# Minibinder mutations against a DUF1828 domain protein

Target, a DUF1828 domain-containing protein from Schleiferilactobacillus harbinensis: MQTTFQFSCIDDSHIRFNTPLTAPYGDGITLLITAHDDDRFLVSDQGYTIWNLESRGISMTRSGSARFDQLQKIVHNNYADFDPATLNIFMAGTRAVLPTMINAVLNTVLTVSDFAFSKVFLPE

Starting binder, 68 residues: MRRRRRYRRFLRFLRRQVRFLRDALEEFSEKFSGAKDRKVFLKELAKYLEKVIKVIQKSYKKFLKEMK

Predicted structure:
Amino acid sequence: MQTTFQFSCIDDSHIRFNTPLTAPYGDGITLLITAHDDDRFLVSDQGYTIWNLESRGISMTRSGSARFDQLQKIVHNNYADFDPATLNIFMAGTRAVLPTMINAVLNTVLTVSDFAFSKVFLPE
Amino acid sequence: MRRRRRYRRFLRFLRRQVRFLRDALEEFSEKFSGAKDRKVFLKELAKYLEKVIKVIQKSYKKFLKEMK
Repeated sequence: MQTTFQFSCIDDSHIRFNTPLTAPYGDGITLLITAHDDDRFLVSDQGYTIWNLESRGISMTRSGSARFDQLQKIVHNNYADFDPATLNIFMAGTRAVLPTMINAVLNTVLTVSDFAFSKVFLPE
Repeated sequence: MRRRRRYRRFLRFLRRQVRFLRDALEEFSEKFSGAKDRKVFLKELAKYLEKVIKVIQKSYKKFLKEMK
């Protein structure tokens, strides 16, 4: 269970960022920063955001559904990418763009989590 | 409504930390733009982020006190 903010270098090519996104209410966000050989980087949530929602009964990925349309809109509005095969919310780019990439992926994950969490766990 | 308001306050706090992190990373990128080796760059980034996270942790502890 993730209960705090943490950055950790897990090997020569990976930094993990953990947050207590929903503390005290739940599981935290985890992001992975991957460094590639050509000075390129990938920032990804490793599919955990959508996987966690679906494991709680919140389907976000059914083709043609309103929730899937909203997911695509959130991803687009935050300049991130979404891969439905892996469930990854991600952004790739060069070293110079890395701060923007981290910001884009984190904001996308937060917005998706807020949307789904508000509809299921904190009803009005 | 109390639970919803507390959740919204937490999300607003978290978005502020994300903005702070972005700004800190931009400063790091400007100062460490000359690294030749991605392993050296990633190592230095990790060290810098450990410092940034200490600031975020202090702010988070204060935030949690205010939420009680």

The site spans a helical face of the target, from Arg95 to Phe121, and neighbouring strands and loops that include Asp12 to Pro24. The binder's first helix lies mainly along the helical face, and its second mainly over the strands and loops. Every structure and effect described here is predicted, and none comes from a binding measurement. Each variant is compared with its parent, the best design up to that point.

## p.Leu25Tyr

The p.Leu25Tyr variant is predicted to be a far worse binder than the parent. Leu25, in the first helix, rests against target Pro99 and Ile102. With tyrosine there, no reliable bound structure emerges. The site probably suits a compact aliphatic side chain and has little room for a phenol ring. The parent stays.

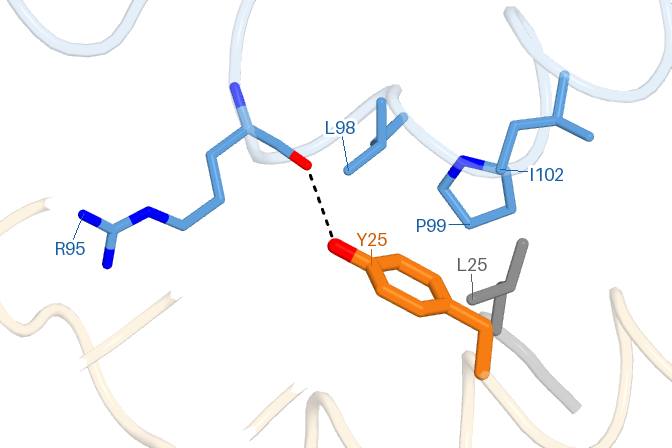
Binder p.Leu25Tyr near target Leu98, Pro99 and Ile102, with the old side chain gray, the new one orange and target residues blue. Throughout, dashed lines are the polar contacts of just the one model drawn; some don't hold up in repeat predictions, and the text doesn't count them.

## p.Leu42Ala

Variant p.Leu42Ala gives a large loss in predicted affinity. Leu42, in the second helix, covers target Ser13, His14 and Ile15, and the alanine variant cannot be placed on the target with confidence. A lone methyl group is presumably too short to fill this space, and the mutation is dropped.

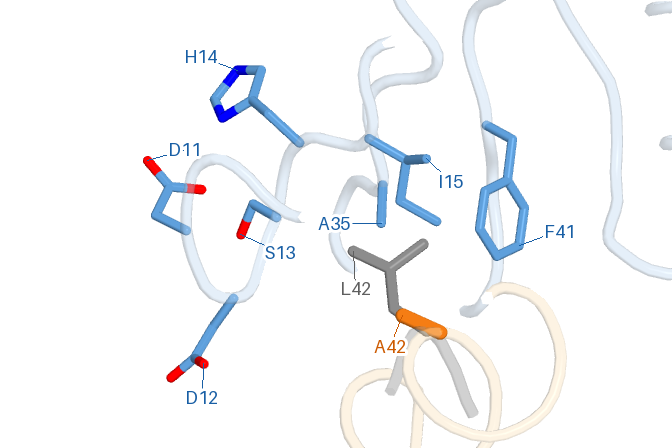
Binder p.Leu42Ala beside target Ser13, His14 and Ile15.

## p.Leu42Met

According to the prediction, p.Leu42Met binds the target better than the parent. Methionine retains leucine's contacts with target Ser13, His14 and Ile15 and also reaches target Asp12, Ala35 and Phe41. Its longer, unbranched chain seems to follow the surface more closely while remaining nonpolar. This variant becomes the parent.

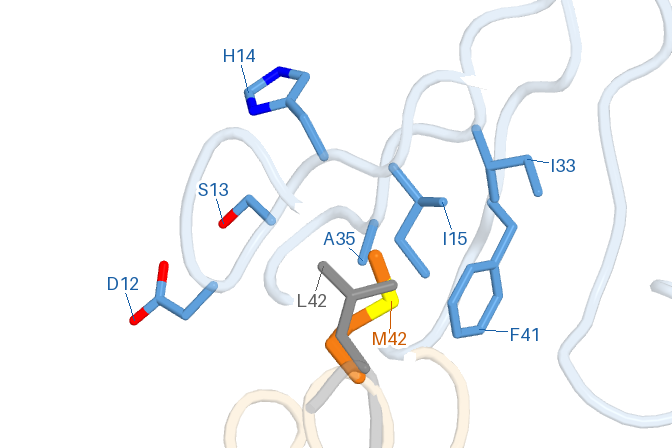
Binder p.Leu42Met among target Asp12 to Ile15, Ala35 and Phe41.

## p.Leu45Ser

The p.Leu45Ser variant is modelled as a much poorer binder than the parent. Leu45 sits one helical turn from binder Met42 and also leans on target Ile15. Serine leaves the binding mode uncertain, plausibly because a small hydroxyl side chain cannot shield that hydrophobic residue from water. Leu45 is retained.

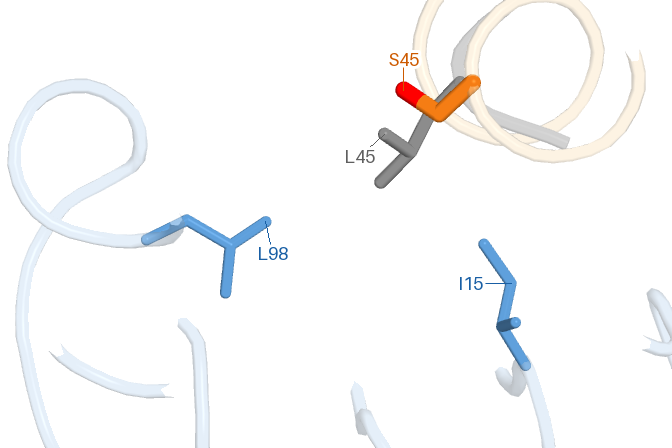
Binder p.Leu45Ser with target Ile15 and Leu98.

## p.Arg15Lys and p.Val18Ile

The variant combining p.Arg15Lys and p.Val18Ile loses predicted affinity. In the first helix, Arg15 lies against target Leu110 and hydrogen-bonds to Thr111, whereas lysine only grazes Leu110 and makes no such bond. At binder position 18, valine contacts target Asn103 and Leu106, and isoleucine contacts Leu106 and Leu110. The missing hydrogen bond is a possible cause, but this variant alone cannot separate the mutations. The pair is not adopted.

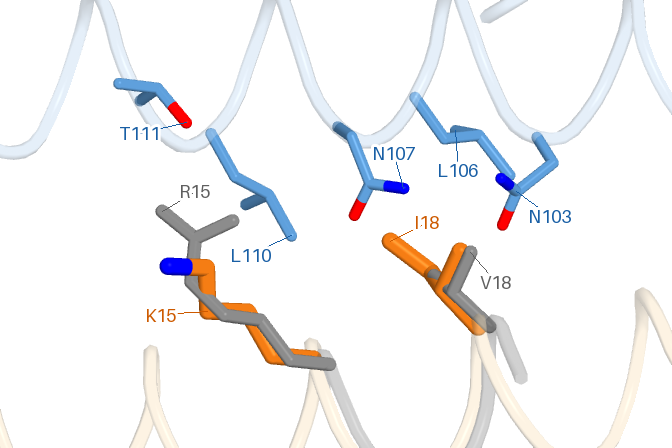
Binder p.Arg15Lys and p.Val18Ile alongside target Asn103, Leu106, Leu110 and Thr111.

## p.Lys39Ile

In the prediction, p.Lys39Ile binds less well than the parent. Lys39, early in the second helix, forms a salt bridge with target Asp12. Isoleucine still touches the aspartate but cannot pair with its charge, which likely accounts for the decline. Binder Val18 also loses contact with target Asn103. Lysine stays.

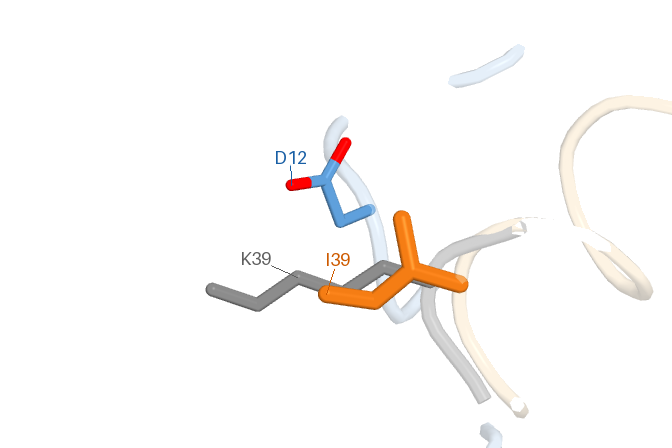
Binder p.Lys39Ile next to target Asp12.

## p.Val18Ile

On its own, p.Val18Ile makes a better predicted binder than the parent. The side chain keeps target Leu106 and exchanges polar Asn103 for Leu110, so the extra carbon appears to improve hydrophobic packing along the target helix. This also points to lysine at binder position 15 as the liability in the earlier pair. Ile18 is carried forward.

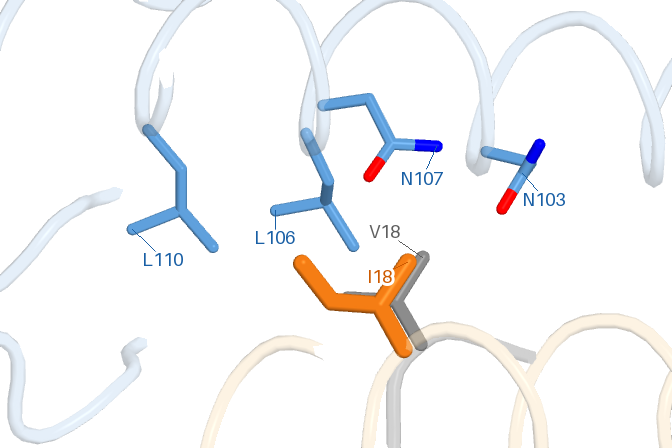
Binder p.Val18Ile facing target Asn103, Leu106 and Leu110.

## p.Met42Asn

Variant p.Met42Asn shows a steep fall in predicted affinity. Met42 spans target Ser13 to Ile15, Ala35 and Phe41, while asparagine yields no dependable model of the complex. Taken with the alanine and leucine results, this suggests that the position needs both reach and nonpolar character, which a short amide lacks. Met42 remains.

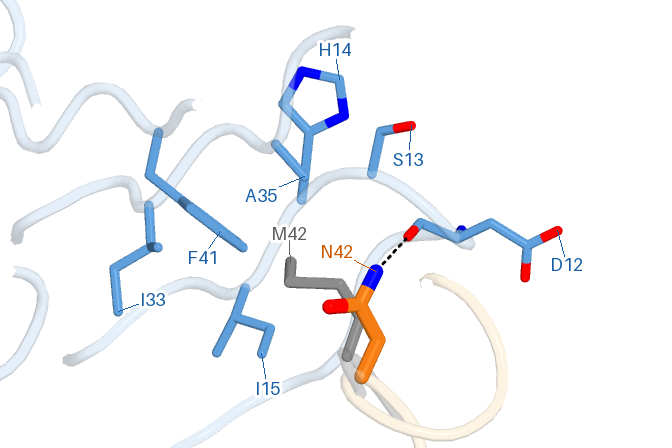
Binder p.Met42Asn near target Ser13, His14, Ile15, Ala35 and Phe41.

## p.Arg15Leu

The p.Arg15Leu variant is predicted to bind far worse than the parent. Leucine preserves packing against target Leu110 but gives up the hydrogen bond to Thr111. Since lysine also misses that bond, neither hydrophobic bulk nor positive charge seems sufficient. Arginine offers a long stem for packing and a guanidinium tip for hydrogen bonding, and it is kept.

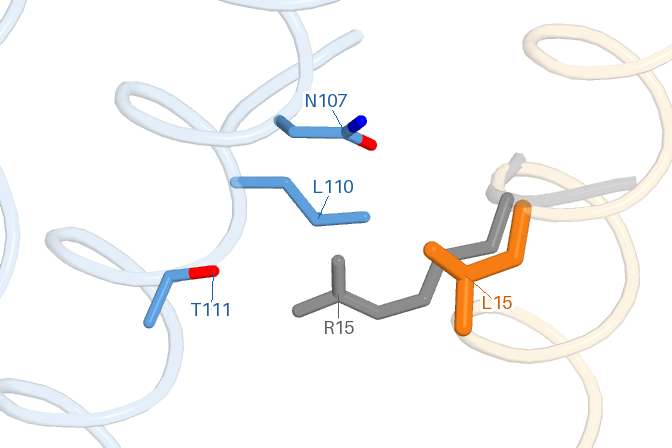
Binder p.Arg15Leu with target Asn107, Leu110 and Thr111.

## p.Tyr7Val

The p.Tyr7Val variant is a weaker computed binder than the parent. Tyr7, near the start of the first helix, meets target Phe117 and Leu122, while valine touches only Ala23. Valine is probably too short to engage this end of the target helix. Elsewhere, binder Leu21 gains target Phe7, but binder Leu14 loses target Leu21 and binder Met42 loses target Phe41. The parent is unchanged.

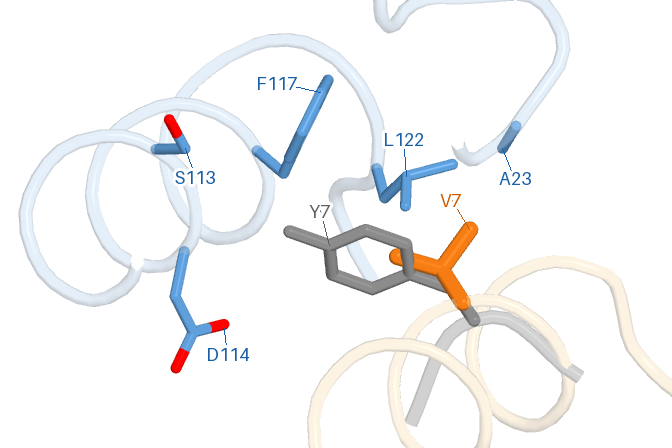
Binder p.Tyr7Val among target Ala23, Asp114, Phe117 and Leu122.

## p.Ser29Leu

Variant p.Ser29Leu brings a gain in predicted affinity. Ser29, late in the first helix, merely brushes target Ala96 and Pro99. Leucine settles against both and against Arg95, apparently covering nonpolar surface that serine leaves open. Binder Ile18, Leu21 and Arg22 pick up target Asn103, Phe7 and Pro99 respectively, although binder Met42 loses target Phe41. This is the new parent.

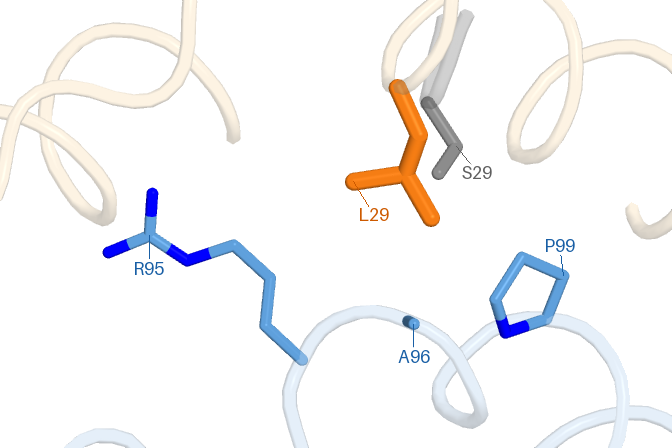
Binder p.Ser29Leu against target Arg95, Ala96 and Pro99.

## p.Gln57Leu and p.Tyr60Lys

According to the prediction, the variant with p.Gln57Leu and p.Tyr60Lys binds better than the parent. Both positions lie late in the second helix. Gln57 touches target Thr4 and hydrogen-bonds to the Phe5 backbone, whereas leucine rests on Pro20. Tyr60 lies against target Phe5 and Pro20, whereas lysine hydrogen-bonds to Thr22 and the Pro20 backbone.

The first helix adjusts too. Binder Tyr7 gains target Pro24 and a hydrogen bond to Asp114, and binder Gln17 meets target Leu21. Binder Phe10 leaves target Pro20, and binder Phe13 and Leu14 leave target Phe5. A shift away from Phe5 toward mixed polar and nonpolar contacts on the Pro20 loop may explain the improvement, though neither mutation can be credited separately. Both are carried forward.

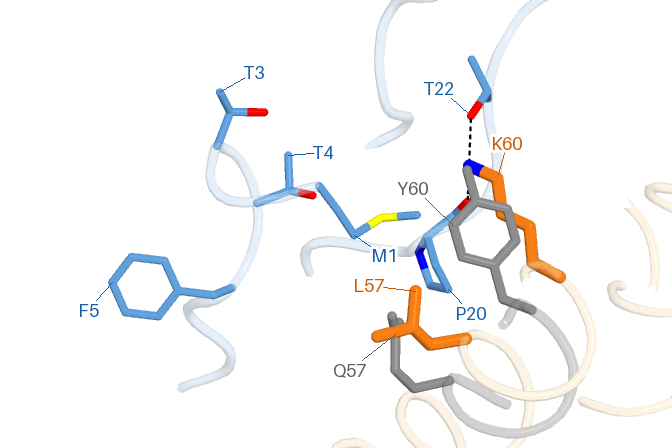
Binder p.Gln57Leu and p.Tyr60Lys near target Thr4, Phe5, Pro20 and Thr22.

## p.Tyr7Lys

The p.Tyr7Lys variant is predicted to be about as good a binder as the parent. Tyr7 now contacts target Pro24, Phe117 and Leu122 and hydrogen-bonds to Asp114. Lysine trades these for a salt bridge with Asp114, while binder Lys60 adds packing on target Pro20. Charge pairing may offset the lost ring contacts, an option valine lacks. The parent keeps Tyr7.

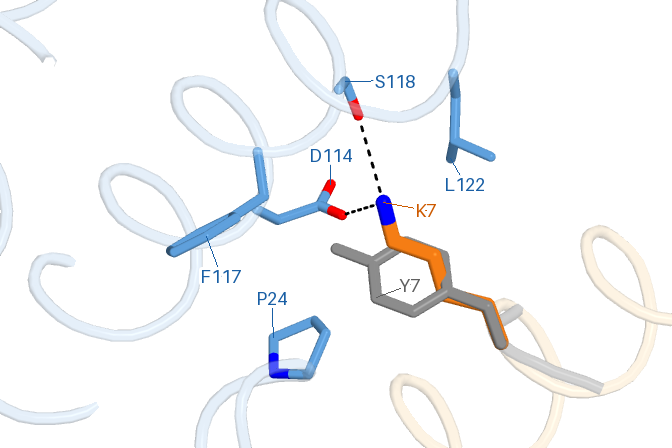
Binder p.Tyr7Lys with target Pro24, Asp114, Phe117 and Leu122.

## p.Phe10Asn and p.Ile18Trp

Together, p.Phe10Asn and p.Ile18Trp cause a large drop in predicted affinity. In the parent, Phe10 only skims target Thr22, while Ile18 is surrounded by target Leu21, Asn103, Leu106 and Asn107. The variant has no trustworthy bound arrangement. Crowding by the bulky indole is the likelier cause, but the mutations are not tested separately. Both are discarded.

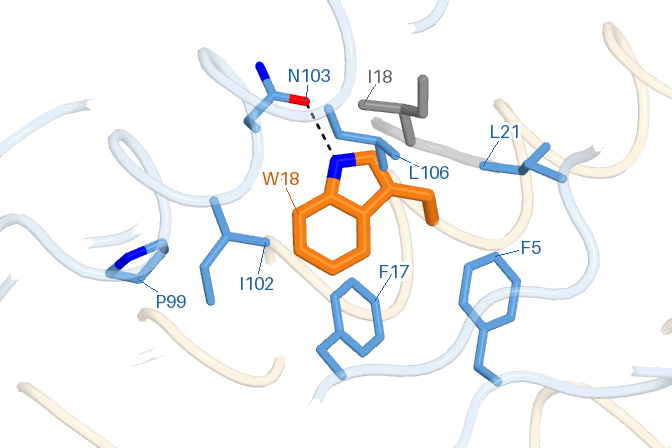
Binder p.Ile18Trp among target Leu21, Ile102, Asn103 and Leu106.

## p.Phe10Glu

In the prediction, p.Phe10Glu binds much as the parent does. Phenylalanine's faint contact with target Thr22 gives way to a glutamate with no persistent target partner. Position 10 appears peripheral in this parent, which supports, without proving, tryptophan as the problem in the preceding variant. Phe10 stays.

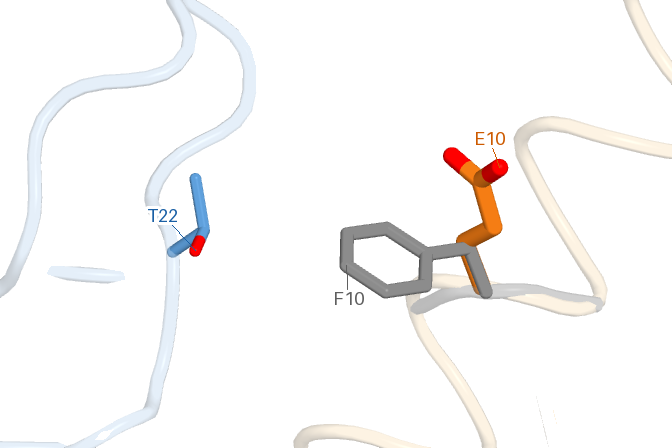
Binder p.Phe10Glu near target Thr22.

## p.Leu14Glu and p.Ile53Leu

The variant carrying p.Leu14Glu and p.Ile53Leu is modelled as roughly the parent's equal. Leu14, in the first helix, contacts target Leu21 and Leu110. Glutamate keeps Leu21, loses Leu110, and both touches Thr22 and hydrogen-bonds to its backbone. In the second helix, Ile53 contacts target Phe17 and Pro20, and leucine adds Phe5, Phe7 and Thr19. Binder Lys60 gains packing on target Pro20, while binder Leu21 loses target Phe17. Gains and losses may cancel, and the parent is retained.

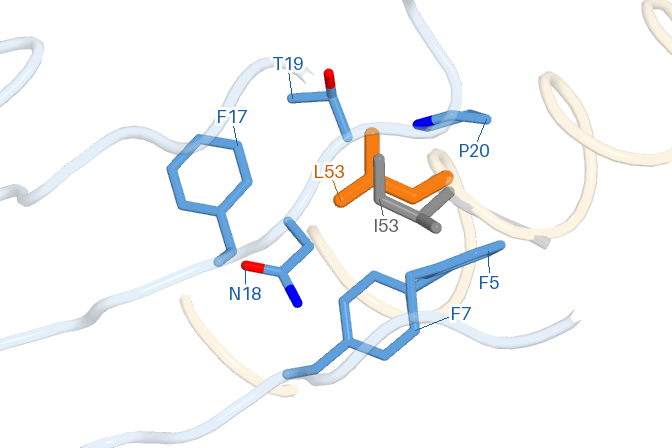
Binder p.Ile53Leu with target Phe5, Phe7, Phe17, Thr19 and Pro20.

## p.Leu11Ile and p.Ile53Leu

Combining p.Leu11Ile with p.Ile53Leu leaves predicted affinity about level. Leu11, in the first helix, sits against target Leu110 and Asp114, but isoleucine only lightly touches these and Pro24. Leu53 again extends beyond target Phe17 and Pro20, here to Phe7 and Thr19. Binder Ile18 and Lys60 add packing on target Leu110 and Pro20 respectively, and binder Leu21 again loses target Phe17. Leu53 seems tolerated, but its own effect is unresolved in both pairings. Neither mutation is adopted.

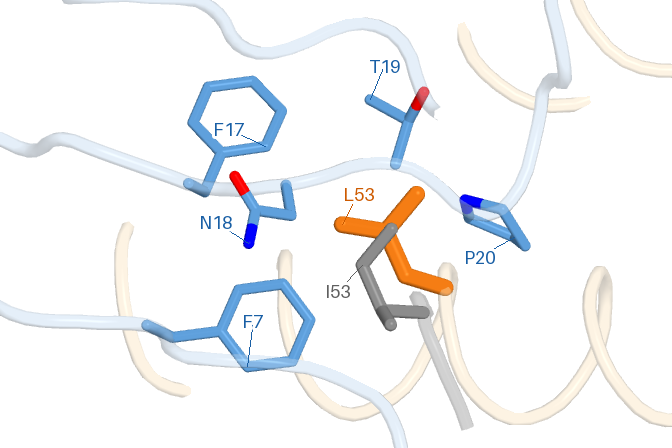
Binder p.Ile53Leu beside target Phe7, Phe17, Thr19 and Pro20.

## p.Arg22Lys

The p.Arg22Lys variant is predicted to bind about as well as the parent. Both side chains extend from the first helix to lie against target Pro99 and Asn103. Elsewhere, binder Arg38 gains a hydrogen bond to target Ser13, and binder Leu21 loses target Ile102. Unlike Arg15, this arginine seems to contribute mainly packing, which lysine can also supply. The parent stands.

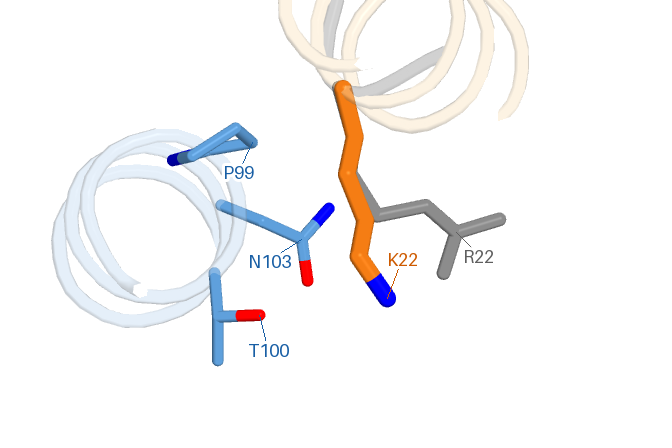
Binder p.Arg22Lys alongside target Pro99 and Asn103.

## p.Leu25Pro

The p.Leu25Pro variant is a far poorer predicted binder than the parent. Leucine contacts target Pro99 and Ile102, and proline, like tyrosine, gives no convincing complex. Proline lacks both leucine's reach and a backbone amide hydrogen, so it probably spoils the fit and distorts the first helix. Leu25 is kept.

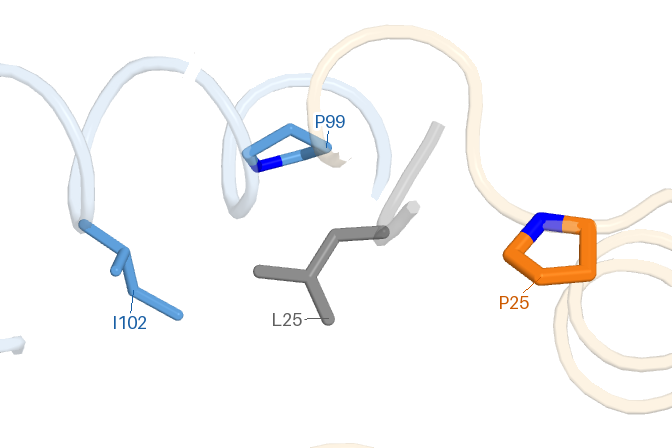
Binder p.Leu25Pro, laid onto the earlier design's pose, near target Pro99 and Ile102.

## The best design

Final sequence: MRRRRRYRRFLRFLRRQIRFLRDALEEFLEKFSGAKDRKVFMKELAKYLEKVIKVILKSKKKFLKEMK

This design carries p.Val18Ile, p.Ser29Leu, p.Leu42Met, p.Gln57Leu and p.Tyr60Lys. It is predicted to bind far better than the starting binder, and its interface is modelled with confidence.

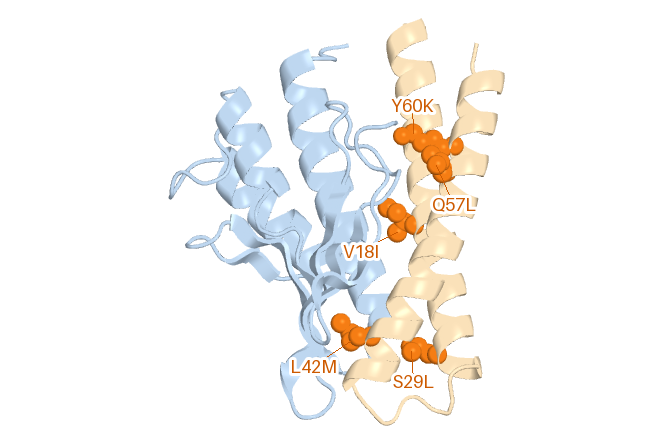
The whole final complex, with the target pale blue, the binder pale orange and side chains that differ from the start as orange spheres.

## What the target wants from a binder

Along the target's helical face, the predictions favor medium-sized aliphatic side chains: binder Ile18 at target Leu106, binder Leu25 at target Pro99 and Ile102, and binder Leu29 at target Arg95, Ala96 and Pro99. Around target Ile15 they favor substantial nonpolar residues, namely binder Met42 and Leu45. The Pro20 loop is well served by binder Leu57 and Lys60 as a pair.

The favored polar partners are binder Arg15 for target Thr111 and binder Lys39 near target Asp12, although the final model shows Lys39 touching Asp12 without the earlier salt bridge. Binder position 7 accepts tyrosine or lysine, both able to reach target Asp114. Position 10 tolerates glutamate, and position 22 takes either arginine or lysine.

In the binder, the predictions argue against small or polar replacements at positions 42 and 45, tyrosine or proline at 25, lysine or leucine at 15, isoleucine at 39, valine at 7 and, with less certainty, tryptophan at 18.